Mutating a minibinder against a DUF4286 family protein

The target is a DUF4286 family protein from a Dehalococcoidia bacterium, possibly a single domain of it: MAAKQSYLWLVWTRCAPELEAEFNKWYDEVHIPMLTRDGHIVSVRRLKLSGLVESPQPPYLAIYEFKDEATFKLWLAGDALADARKEMKETWDGRDMEIKSRAFYAPVSHWG

The starting design is an 84-residue minibinder: SSDDDSELSREEYRRLFERIKRKYDNGEPLDRSEREELVAVIDLLASRGYREAANEIVRYLLDDDISRERLEEVERVLEEILRR

Computed backbone of the complex, before any changes:
């Protein structure tokens, strides 16, 4: 029943076009491994905006799945996030990269 | 129910915020125990309908994105909640 109660943490980001290759490589090879090392995150998906929008949207979205809200809160207080946050600041401070928005969603329903 | 647990929680949260404000002013990172206590603050605030205050603490845990004034506002709300 793994997909029945998907709790999702969504993170929207952008960076300067010349930084995209570095940003995507860093995200996949450094950031995600650091964020996931305590085992609380079930899965991570990264998506790029395809261009079909009704309003301006940040070009990158990361979706982090947790099994429940309690596990999200354990992650929020944990060392994996704290270390990843510190590393992210050290790597990107002063560079044209931004987290535009973040939100945690609890499941309401699903089909499929 | 409102006896020892209530008084201990109130004093513990007061001490937490004294320590957090000191660390905030000094640019020092929070330790694991302090982050765990702040998650308990998030739960308490949200359960009492103070969602904006809870969200401010979430932002603090995520990227230190809180002003000192906002931190003090959260403290005042928490103090009011913990009074009988």
């Amino acid at each position: 029943m793994a997909a029945k109660q998907s709790y999702l943490w969504l993170v929207w980001t952008r960076c300067a076009p010349e930084l995209e290759a570095e940003f995507n490589k860093w995200y996949d090879e450094v950031h995600i491994p650091m964020l996931t090392r305590d085992g609380h995150i079930v899965s991570v998906r990264r998506l790029k905006l395809s261009g079909l929008v009704e309003s301006p949207q940040p070009p990158y979205l990361a979706i982090y799945e947790f099994k429940d809200e309690a596990t999200f809160k354990l992650w929020l207080a944990g060392d994996a996030l704290a270390d990843a946050r510190k590393e992210m600041k050290e790597t990107w401070d002063g560079r044209d990269m931004e987290i535009k928005s973040r939100a945690f969603y609890a499941p309401v329903s699903h089909w499929g | 129910s409102s006896d020892d647990d209530s008084e201990l929680s109130r004093e513990e949260y007061r001490r937490l915020f004294e320590r957090i404000k000191r660390k905030y002013d000094n640019g020092e990172p929070l330790d694991r125990s302090e982050r765990e206590e702040l998650v308990a603050v998030i739960d308490l605030l949200a359960s009492r309908g103070y969602r904006e205050a809870a969200n401010e603490i979430v932002r603090y845990l995520l990227d230190d994105d809180i002003s000192r004034e906002r931190l003090e506002e959260v403290e005042r709300v928490l103090e009011e909640i913990l009074r009988r």

The binder's second helix lies along target K73 and A77 to D79. Its third helix and the following loop meet target W9, L76, R85 and R102. All structures and binding effects here are computed estimates that await experimental confirmation. Mutations are always in the binder, and each variant is made from and compared with the template, the best design so far.

Variant 1 combines V39T, D43S and L62F. V39 rests on target K73 and A77, D43 forms a salt bridge with K73, and L62 packs against W9, L76 and R102. How should it rank against the template?

Prediction: far below. F62 additionally reaches target W75, L81 and the R85 backbone, but T39 loses A77 and S43 offers K73 only a hydrogen bond. Losing the charge pair may outweigh the ring's new packing.

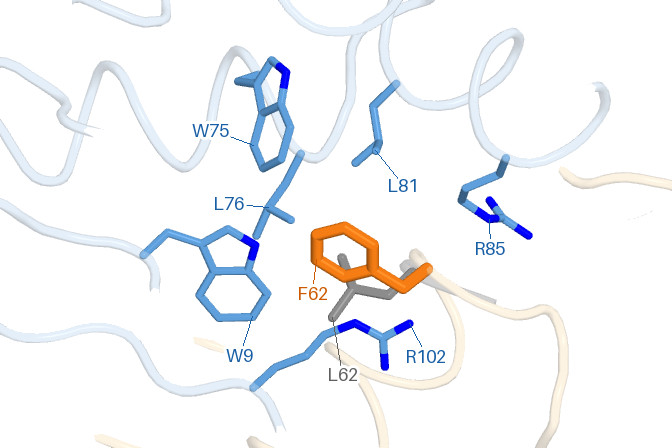
L62F among target W9, W75, L76, L81, R85 and R102, with the old side chain gray, the new one orange and target residues blue. In every panel, a dashed line is a polar contact in that particular model; the text follows the consensus of the predictions, so the two can differ.

Variant 2 carries N26A and D63T. N26 has no lasting target contact, while D63 pairs with target R102. Would I regret ordering it?

Prediction: probably, as binding weakens. A26 stays clear of the target, and T63 only grazes R85 and R102. The likely cost is the salt bridge, which neutral threonine cannot make.

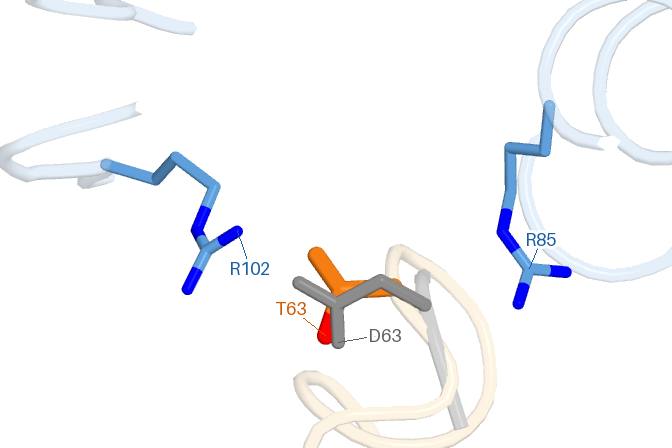
D63T beside target R85 and R102.

Variant 3 has R32D, E36S and L62R. R32 lies on target G78 and pairs with D79, E36 skims A77, and L62 sits against W9, L76 and R102. Does binding go up, down or stay flat?

Prediction: sharply down. The model finds no reliable placement for the binder. Repulsion is a plausible cause, since the old pose would put an acid near target D79 and a positive charge near R102.

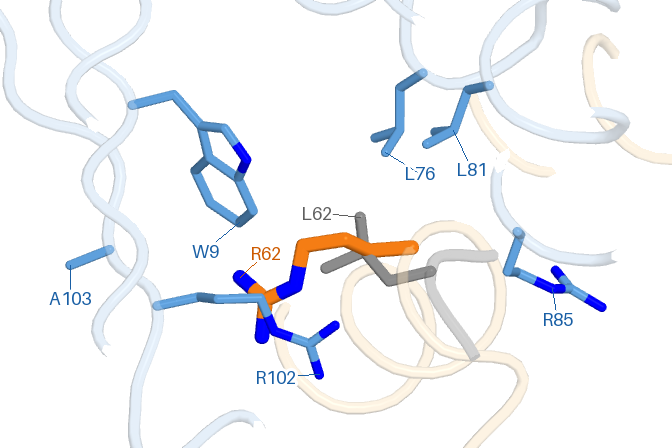
L62R superimposed on the template's pose, with target W9, L76, L81, R85, R102 and A103.

Variant 4 pairs E28I with D63T. E28 is in a loop without steady target contact, and D63 is the partner of target R102. Is this an improvement or a liability?

Prediction: a liability. I28 finds no contact, the salt bridge disappears, and binder L62 loses its packing on R102. D63T has now fared worse with two different companions away from the interface, which suggests that the charge matters.

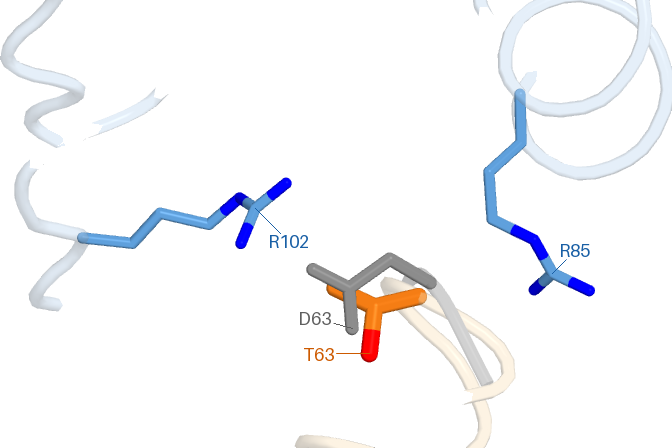
D63T with target R85 and R102.

Variant 5 makes E36R, V58I and L61K. E36 brushes target A77 and V58 brushes L76, while L61 packs on L76 and hydrogen-bonds to R85 through its backbone. Should I expect better or worse binding?

Prediction: much worse. No convincing complex emerges. Lysine seems a poor match for hydrophobic target L76 and positive R85, though the other mutations may contribute.

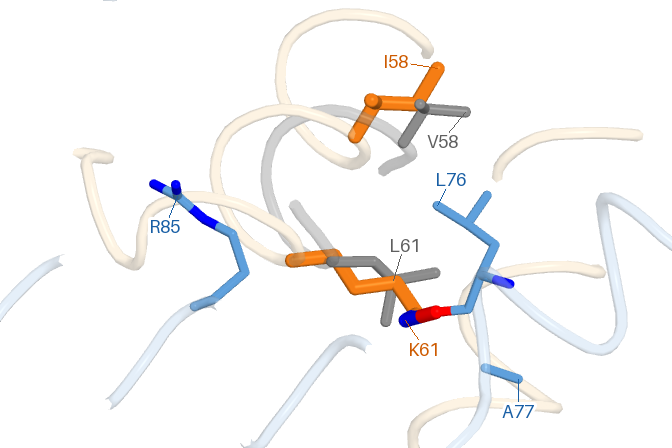
L61K and V58I near target L76, A77 and R85.

Variant 6 brings R35Y, Y60R and L62F. R35 packs on target A77, hydrogen-bonds to its backbone and pairs with D79. Y60 grazes R85, and L62 contacts W9, L76 and R102. Where does it rank?

Prediction: far below the template. The binder's position becomes uncertain. Tyrosine cannot supply the charge for target D79, and R60 would bring like charge toward R85, so either could be responsible.

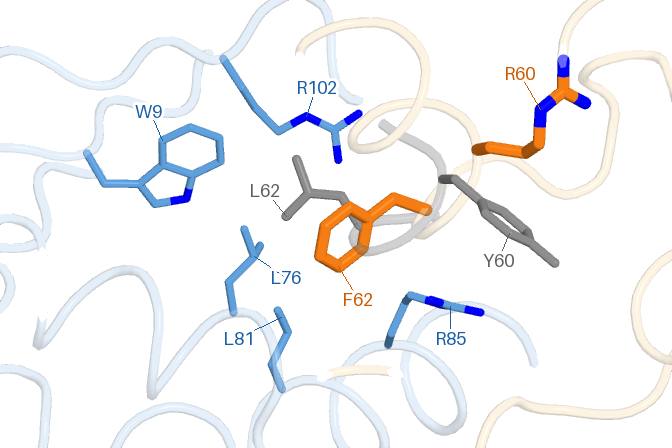
L62F and Y60R superimposed on the template's pose, with target W9, L76, L81, R85 and R102.

Variant 7 contains R35E, L62M and D63E. R35 holds target A77 and D79, L62 lies against W9, L76 and R102, and D63 pairs with R102. Is it an order I would regret?

Prediction: very likely, as binding falls steeply. There is no dependable pose to inspect. The mutations at 62 and 63 are chemically mild, so suspicion falls on R35E, which reverses the charge facing target D79.

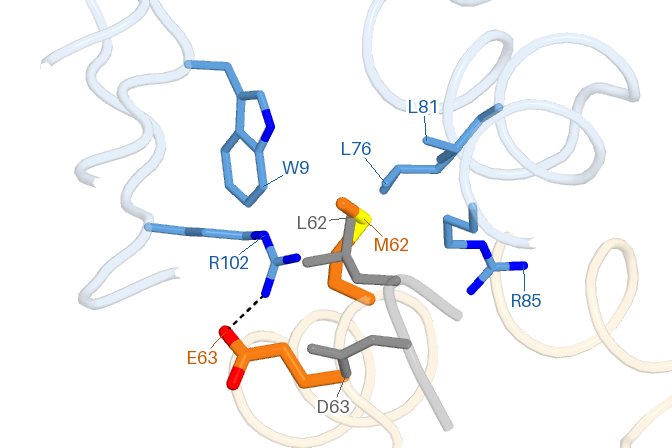
L62M and D63E near target W9, L76, L81, R85 and R102.

Variant 8 uses R32K, I42L and D64K. R32 engages target G78 and D79, while I42 and D64 only brush L76 and R85, respectively. Up, down or flat?

Prediction: down. K32 gives up the salt bridge, L42 remains marginal, and K64 presses against target R85. That meeting of positive charges may be the problem, though it cannot be separated from the change at 32.

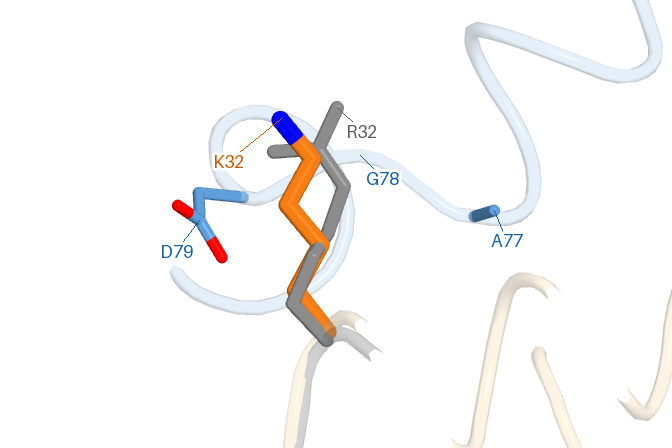
R32K beside target A77, G78 and D79.

Variant 9 introduces the loop mutations P29D and D64G. P29 has no regular target contact, and D64 skims target R85. Do they help or hurt?

Prediction: they help. D29 forms a salt bridge with target K86, while G64 stays at the fringe of R85, and binder V39 and L61 lose packing on A77 and L76. The new charge pair or glycine's backbone freedom could explain the gain. This variant becomes the template.

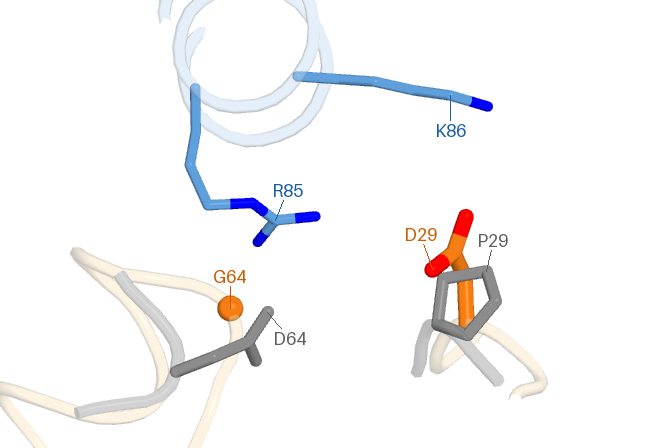
P29D and D64G with target R85 and K86.

Variant 10 adds A46Q, S47K and L62F. Neither A46 nor S47 steadily touches the target, and L62 now packs on target W9, W75, L76 and R102. Better or worse than the template?

Prediction: better. Q46 hydrogen-bonds to target E69 and K73, and K47 remains free. F62 trades L76 for V11 and L81, and binder V58 settles on W9 and L76, although the bridge from D29 to K86 is lost. A fuller hydrophobic patch and glutamine's reach probably help, but no mutation can be credited alone. The earlier losses with L62F may reflect its companions. All three mutations enter the template.

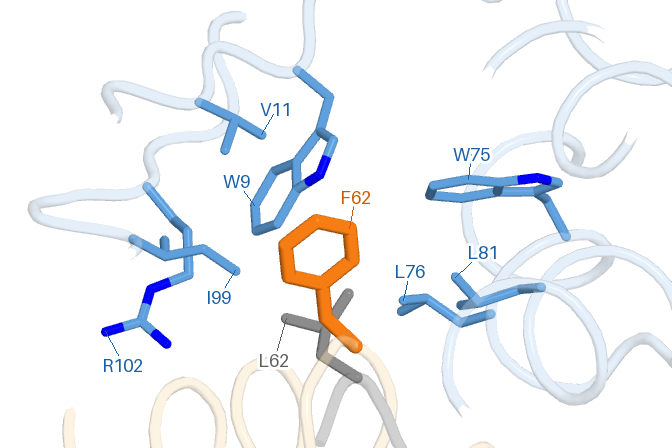
L62F among target W9, V11, W75, L76, L81, I99 and R102.

Variant 11 joins V39I and L61F. V39 touches target K73, and L61 contacts L76 and, by its backbone, R85. How does it rank against the template?

Prediction: far below. I39 reaches target L76 and F61 keeps leucine's contacts, but binder V58 comes away from W9 and L76. Extra bulk around L76 may displace neighboring packing.

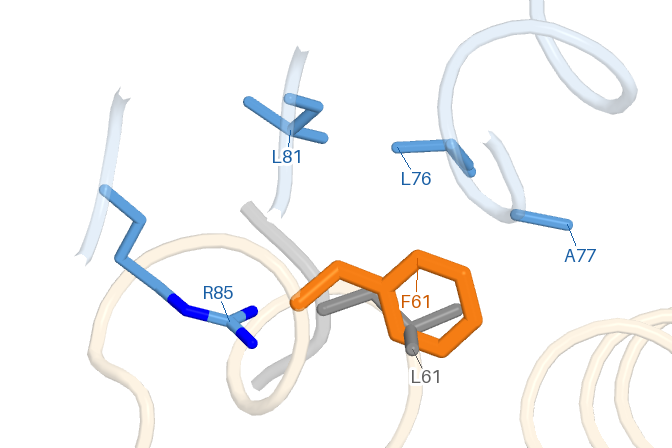
L61F near target L76, A77, L81 and R85.

Variant 12 carries R35K and D43E. R35 binds the target A77 backbone, packs on A77 and A82 and pairs with D79, while D43 pairs with K73. Would I regret this order?

Prediction: probably, as binding gets much weaker. K35 retains only its packing on target A77, and E43 touches K73 without a salt bridge. The charges are unchanged, so side-chain length and shape appear to matter.

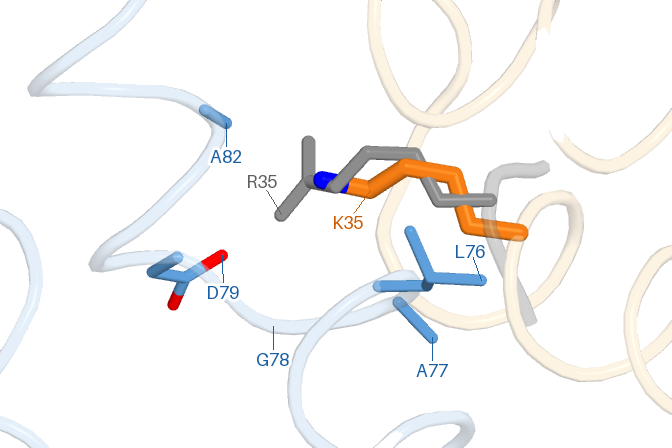
R35K with target L76, A77, G78, D79 and A82.

Variant 13 combines R35K with E36Q. R35 contacts target A77, D79 and A82, and E36 only skims A77. Does binding rise, fall or hold?

Prediction: it falls a long way. Q36 remains peripheral. K35 keeps the salt bridge with target D79, but loses A82 and shifts its hydrogen bond to the G78 backbone. This suggests that lysine cannot match arginine's broad guanidinium group, which donates hydrogen bonds in several directions.

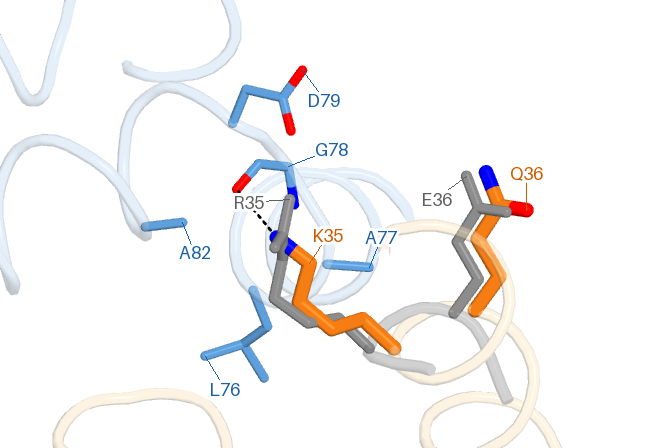
R35K and E36Q near target L76, A77, G78, D79 and A82.

Variant 14 has R32K and F62Y. R32 rests on target G78 and pairs with D79, and F62 packs among W9, V11, W75, L81 and R102. Improvement or liability?

Prediction: neither, as binding is about the same. Y62 keeps the ring's contacts, while K32 again loses its salt bridge. Unless the effects cancel, the hydroxyl is tolerated and that bridge is dispensable, which would point toward D64K in variant 8. The template stays.

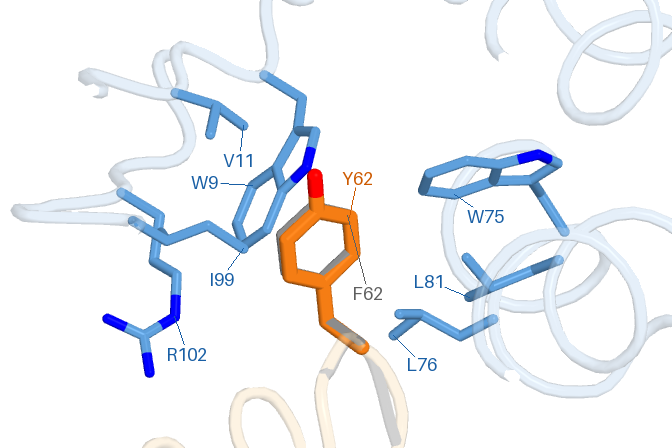
F62Y among target W9, V11, W75, L76, L81, I99 and R102.

Variant 15 makes R35P and Y60I. R35 engages target A77, D79 and A82, and Y60 now has a backbone hydrogen bond to R85. Should I expect better or worse binding?

Prediction: much worse. P35 touches only target A77 and I60 loses contact, even as binder R32 picks up A82 and D83. Proline lacks arginine's polar interactions and may also distort the helix.

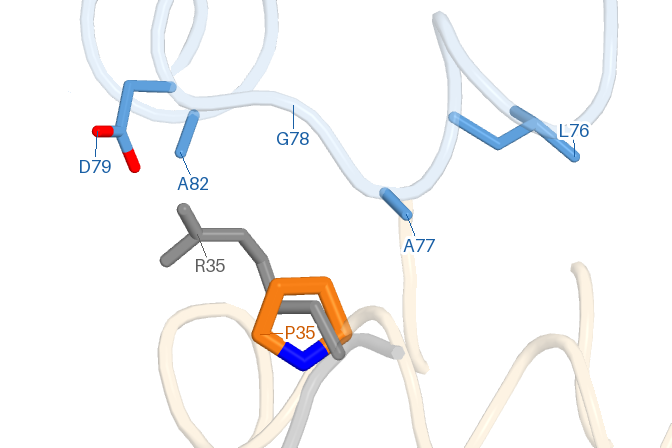
R35P beside target L76, A77, G78, D79 and A82.

Variant 16 pairs R35F with V39Q. R35 holds target A77, D79 and A82, and V39 lies on K73. Where does it stand against the template?

Prediction: far below. The model cannot place the binder with confidence. Phenylalanine offers neither charge nor a hydrogen-bond donor, and glutamine may be too long for valine's place.

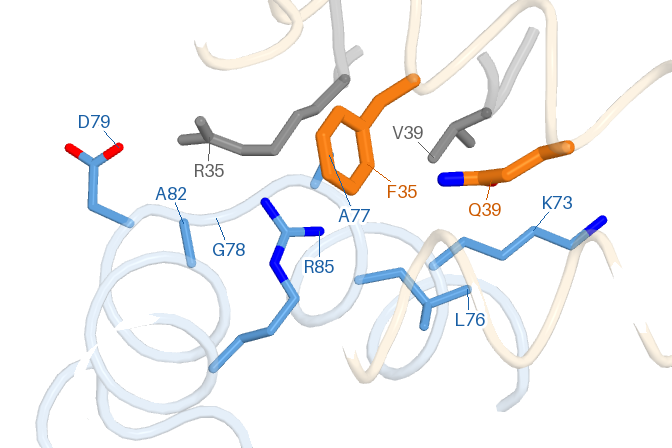
R35F and V39Q near target K73, L76, A77, G78, D79, A82 and R85.

The best design is variant 10, carrying P29D, A46Q, S47K, L62F and D64G. It has a confidently modelled interface and is predicted to bind far better than the start: SSDDDSELSREEYRRLFERIKRKYDNGEDLDRSEREELVAVIDLLQKRGYREAANEIVRYLFDGDISRERLEEVERVLEEILRR

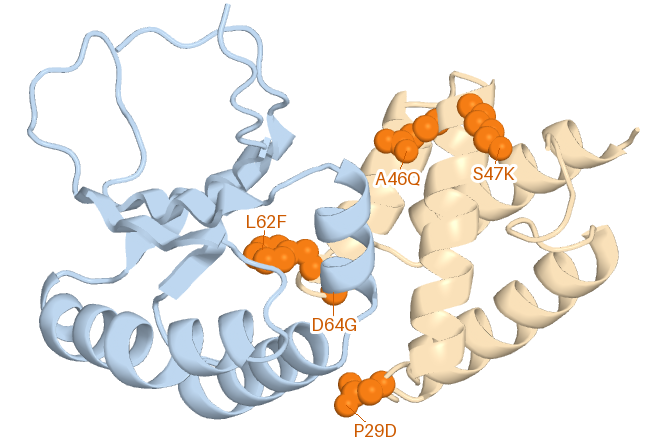
The final complex, with the target pale blue, the binder pale orange and side chains that differ from the start as orange spheres.

The predictions favor a hydrophobic center with precisely placed charges around it. Binder position 62 suits phenylalanine or tyrosine against target W9, V11, W75 and L81, with V58 and L61 covering L76. Position 35 favors arginine for target A77 and D79: every variant replacing it fared far worse, although each carried other mutations. Position 32 appears more forgiving of lysine. Aspartates at 43 and 63 suit target K73 and R102, with binder D65 also pairing with R102, and glutamine at 46 reaches E69 and K73.

The same predictions argue against replacing V39, adding bulk around target L76, putting charge at binder positions 61 or 62, and placing acids opposite target D79 or bases beside R85.